# Designing a minibinder for TsaE

The target is tRNA threonylcarbamoyladenosine biosynthesis protein TsaE, from the Parcubacteria group.

Target sequence: MEEYILKNDKETKELGFLTAQNILNEGSIGKAVVIVLEGELGAGKTTFLQGFAKGLGIRERIQSPTFIIMNRFKIKDKCFKDYYHFDCYRLDSEKDMEIFNFKDLVLDFHNIICIEWGSNIYKALPSERIDILIKVTEEKKRKIIIKR

Starting binder: MAKLLIVRLRDESQYTLQIGLDKNDEEKKKIAGKLFNRLIKKDDPIDLEEAEEIAKEVLEELGADDVKPTVKEEEDDEEDEDYIGIGLEDPDDE

All structures and binding outcomes here are computed predictions, with no measurements behind them.

## Variant 1

So, the K29->R/D77->N/Y83->D variant versus the running best, our starting binder: the variant is predicted to bind far more weakly. Beforehand, binder K29 forms salt bridges with target D92 and D96, while binder Y83 rests against target I62, N71 and F73. The variant cannot be placed reliably. Losing the aromatic ring is a plausible cause, but no edit is isolated.

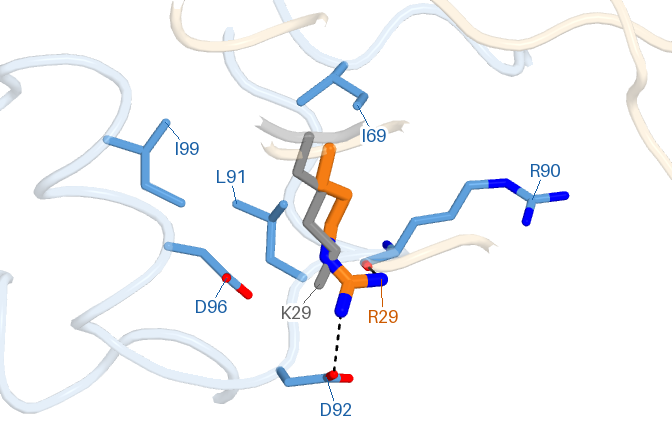
K29->R, with the old side chain gray, the new one orange, and target residues including D92 and D96 blue. These views use one predicted model apiece and draw its polar contacts as dashes; a bond that most other predictions lack is treated as absent in the text.

## Variant 2

Note on K30->E: predicted binding stays about level, and the edit is not kept. Both side chains only graze target I99 from helix 1, which probably explains why reversing the charge matters little.

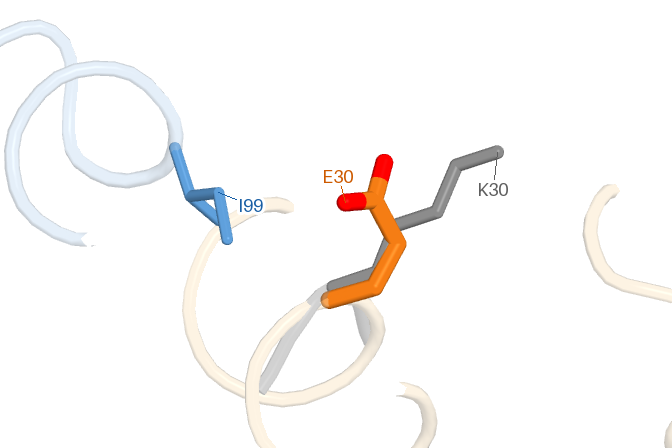
K30->E beside target I99.

## Variant 3

Taken as a set, K29->N/A32->L/F36->D appears to disfavor predicted binding strongly. No dependable pose emerges. The edits remove the charge behind binder K29's salt bridges and a ring nestled against target M70, R72, Y84 and F100. Aspartate likely suits that largely hydrophobic patch poorly, though all three edits may contribute.

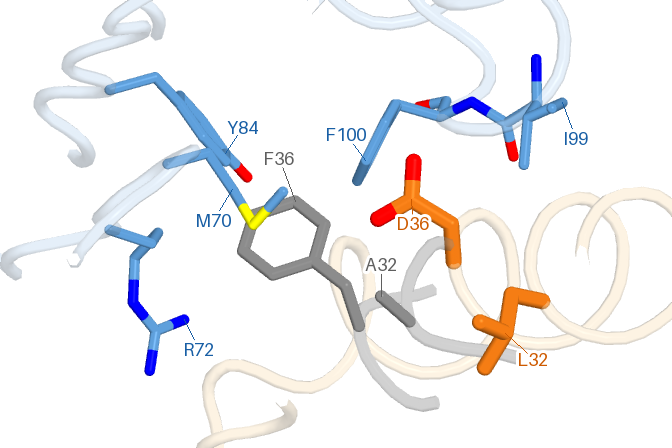
F36->D and A32->L overlaid on the earlier pose, near target M70, Y84 and F100.

## Variant 4

The binder with A32->P/N37->F/E81->L is predicted to underperform the running best by a wide margin. Its placement is uncertain, so we reason from chemistry. Proline may disrupt helix 1, and phenylalanine cannot reproduce binder N37's hydrogen bond to the backbone of target I99. The original loop glutamate only brushes target K74 and K76.

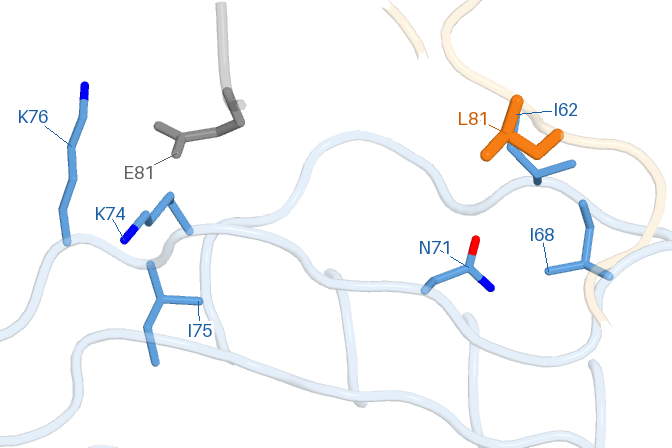
E81->L overlaid on the earlier pose, near target K74 and K76.

## Variant 5

S13->K/F36->M/E89->R vs. the running best: predicted stronger, so all three carry forward. Binder M36 retains target M70 and F100 but gives up R72 and Y84. Binder R89, in strand 4, now leans on target F67, which the glutamate only grazed; arginine's long, flat-tipped side chain suits aromatic neighbors. Loop position 13 stays out of contact. We cannot divide the credit.

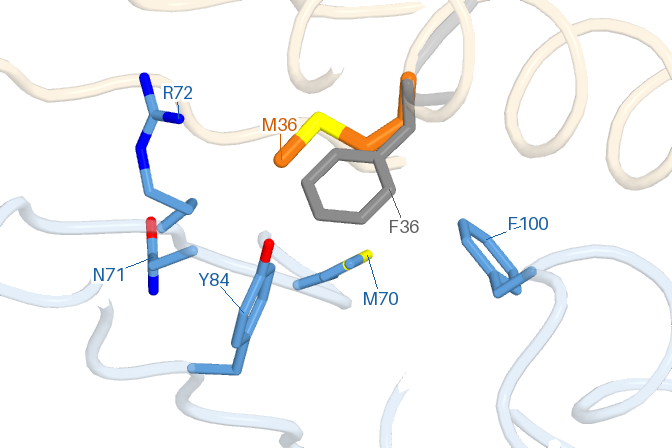
F36->M among target M70, R72, Y84 and F100.

## Variant 6

Relative to the running best, K3->M/K34->I/I84->L makes the modelled interaction far weaker, leaving no trustworthy pose. Neither lysine had a steady target contact, whereas binder I84 paired its backbone with target R72. Beta-branched isoleucine favors strands more than leucine does, so the pairing may suffer, although effects of the other edits remain possible.

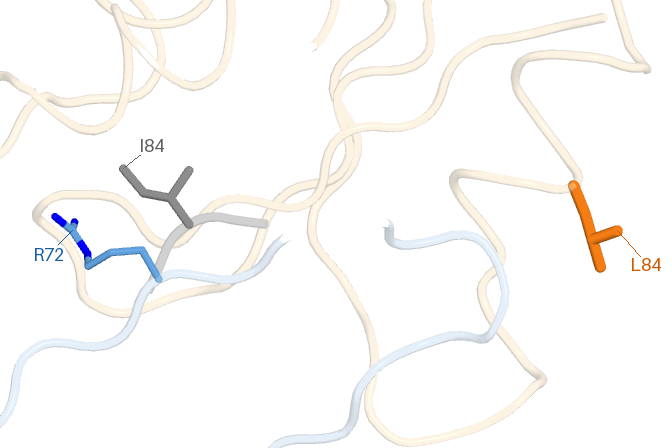
I84->L overlaid on the earlier pose, beside target R72.

## Variant 7

So, the L4->Y variant versus the running best: the variant is expected to bind tighter, and takes over. Neither residue at this strand 1 position steadily touches the target, but binder E79 gains a salt bridge with target R59. The benefit is presumably indirect.

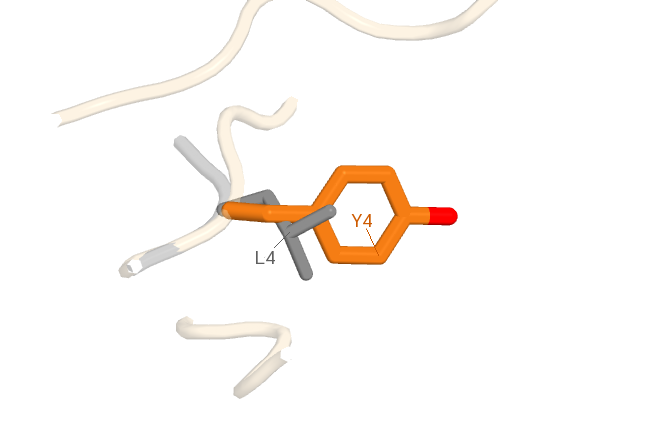
L4->Y, with no target residue near enough to draw.

## Variant 8

Note on E81->T: predicted binding goes up, and we keep the edit. The loop glutamate lay against target I58 and R59, hydrogen-bonding to the latter's backbone. Threonine instead meets target I58 and F73, hydrophobic neighbors that may prefer a small, uncharged side chain. Elsewhere, binder I6 gains contact with target F67, while binder M36 loses target F100.

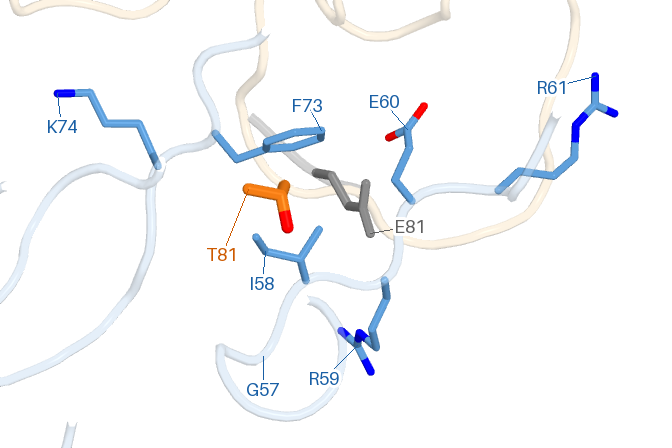
E81->T near target I58, R59 and F73.

## Variant 9

Taken on its own, G85->Q appears to disfavor predicted binding. Where glycine only skimmed target M70 and N71, glutamine contacts target I68 and hydrogen-bonds to N71. However, binder I6 and R89 lose target F67, and binder D82 loses its salt bridge with target R72. Added bulk in strand 4 may shift the surrounding interface.

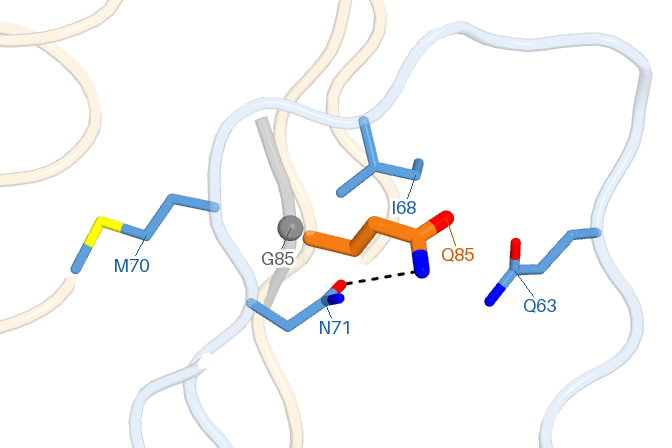
G85->Q near target I68, M70 and N71.

## Variant 10

The binder with R8->K roughly matches the running best in predicted binding, and is not adopted. The strand 1 arginine hydrogen-bonds to target Q63, whereas lysine merely brushes target Q63 and I68. That bond seems dispensable.

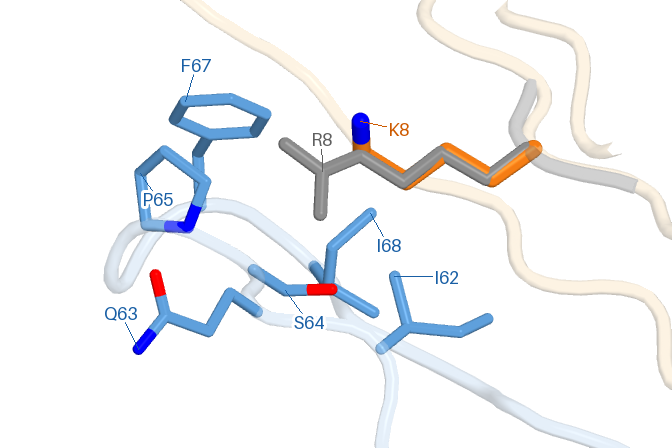
R8->K near target Q63 and I68.

## Variant 11

I6->W/R8->W/E94->M vs. the running best: predicted weaker. Binder W8 trades the bond to target Q63 for packing against F67 and I68, but binder position 6 loses target F67, and the terminal residue loses its faint contacts. Tryptophan may be too bulky at position 6, though this is not tested separately.

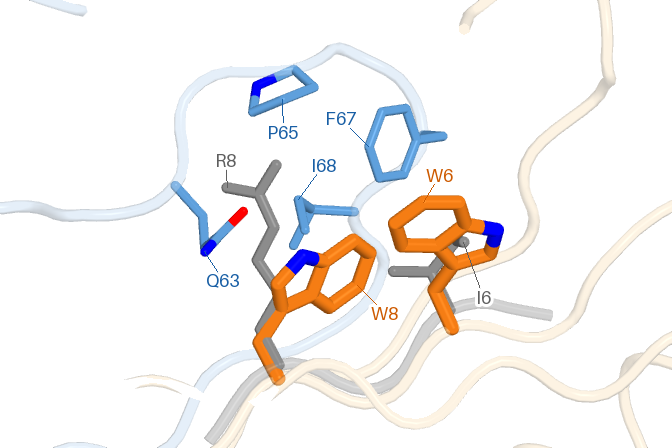
R8->W and I6->W near target F67 and I68.

## Variant 12

Relative to the running best, K30->E/T70->L/E79->G makes the computed interaction stronger, and all three are kept. The edited residues have little or no target contact, but binder D80 and T81 gain backbone hydrogen bonds to target E60, as well as one from the threonine side chain. Glycine's flexibility may let this loop settle. K30->E was neutral alone, while T70->L, in strand 3, could also help indirectly.

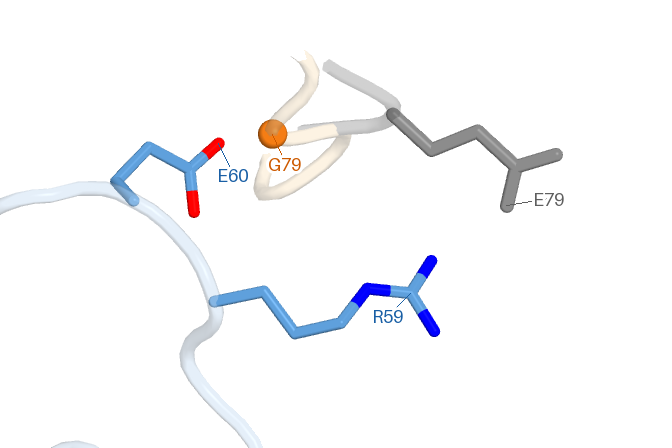
E79->G near target R59 and E60.

## Variant 13

So, the I6->N/R10->L/L88->V variant versus the running best: the variant is predicted to bind much more weakly. Each edit removes something: binder I6's packing with target F67, binder R10's salt bridge with target E60, and binder L88's packing with target I69. Valine preserves the backbone bond to target F67, suggesting that strand pairing needs side-chain support.

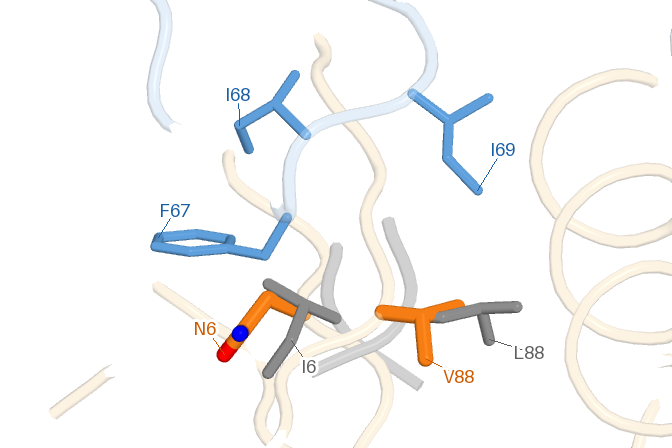
L88->V and I6->N near target F67 and I69.

## Variant 14

Note on I84->N/L88->M/R89->I: predicted binding drops sharply. Local contacts explain this poorly, since the old ones survive, binder N84 adds a hydrogen bond to target R72, and binder M88 reaches target R90. Elsewhere, binder M36 loses target N71 and binder T81 loses target I58. Asparagine's low strand preference is one possible cause.

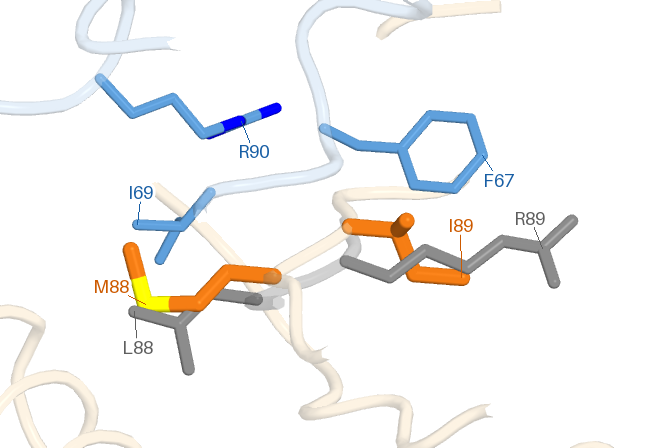
L88->M and R89->I near target F67, I69 and R90.

## Variant 15

Taken on its own, D77->K appears to disfavor predicted binding. The loop aspartate sits near the like-charged target E60, and lysine removes that pairing without gaining a steady contact. The contacts do not explain the loss.

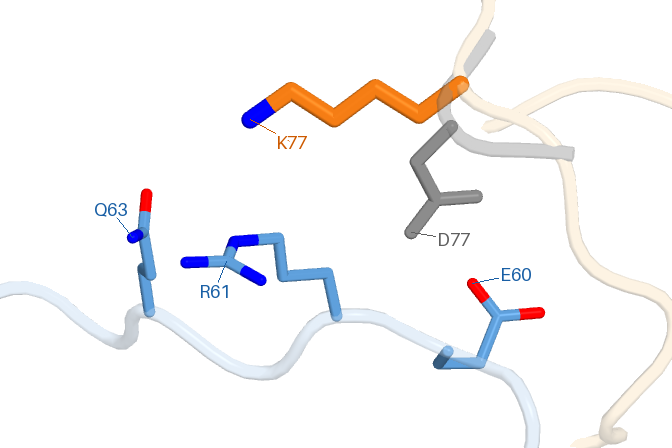
D77->K near target E60, R61 and Q63.

## Variant 16

The binder with D80->E/I86->V/D93->S is predicted to roughly match the running best, which stays. Binder V86 keeps the backbone bonds to target I69 and M70. Binder position 80 loses its bonds to target R59 and E60, and position 93 its salt bridge with target R90. These loop contacts may be worth little, or be offset as binder D77 no longer lies near target E60.

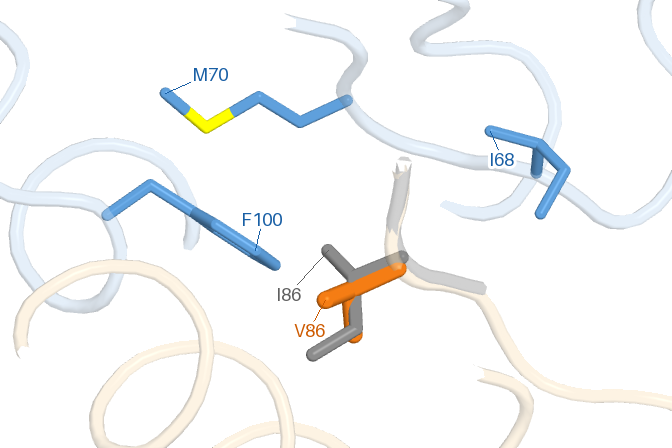
I86->V near target I68, M70 and F100.

## Variant 17

E30->L/A32->G/D82->Y vs. the running best: predicted far weaker. Binder Y82 keeps the backbone bond to target K74 but loses aspartate's packing there and its salt bridge with target R72. Binder position 30 still grazes target I99, while G32 loses a light touch on target F100. Both the lost charge and a glycine-loosened helix could contribute.

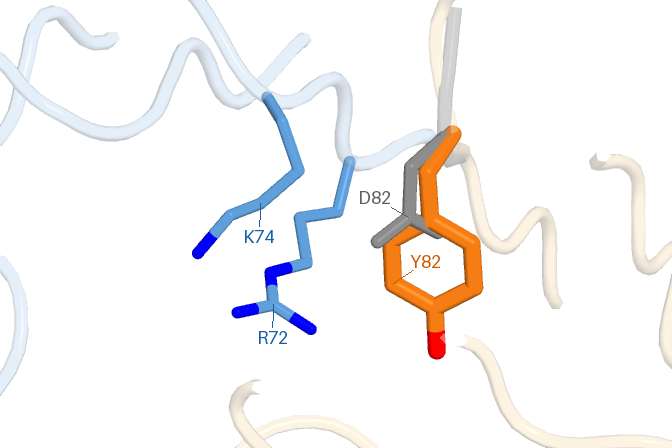
D82->Y near target R72 and K74.

## What the target wants

The overall best is variant 12, predicted to bind far better than the start. It carries L4->Y/S13->K/K30->E/F36->M/T70->L/E79->G/E81->T/E89->R.

Final binder: MAKYLIVRLRDEKQYTLQIGLDKNDEEKKEIAGKLMNRLIKKDDPIDLEEAEEIAKEVLEELGADDVKPLVKEEEDDEGDTDYIGIGLRDPDDE

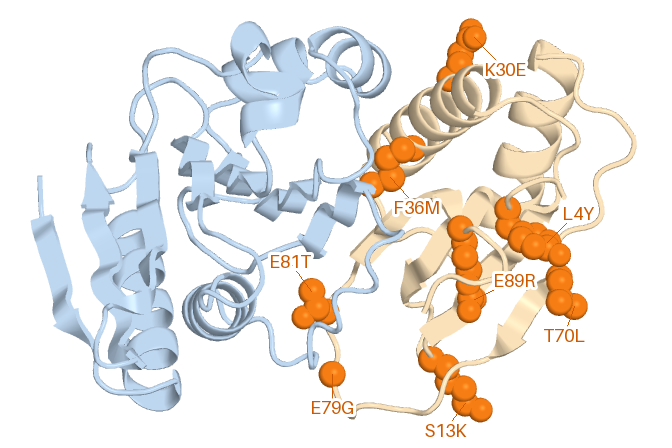
The final complex, with the target pale blue, the binder pale orange and changed side chains as orange spheres.

The predictions favor backbone pairing of binder D82, I84, I86 and L88 along the target stretch from F67 to K74. The preferred side chains appear to be an acid at 82, an aromatic at 83 facing target F73, isoleucine at 84, glycine at 85, isoleucine or valine at 86, and leucine at 88 against target I69.

Around that strand, they favor binder I6 and R89 against target F67, a hydrophobic residue at 36 against target M70, and positive charges at 10 and 29 facing target E60 and D92/D96, respectively. In the binder's loop, they favor a small, neutral T81 with flexible G79 nearby. Tyrosine at binder position 4 helps without direct contact.

The predictions disfavor glutamine at binder position 85 and lysine at 77. With less certainty, because the edits come in groups, they also argue against proline or glycine at 32, aspartate at 36 or 83, and replacing isoleucine at 6 or 84.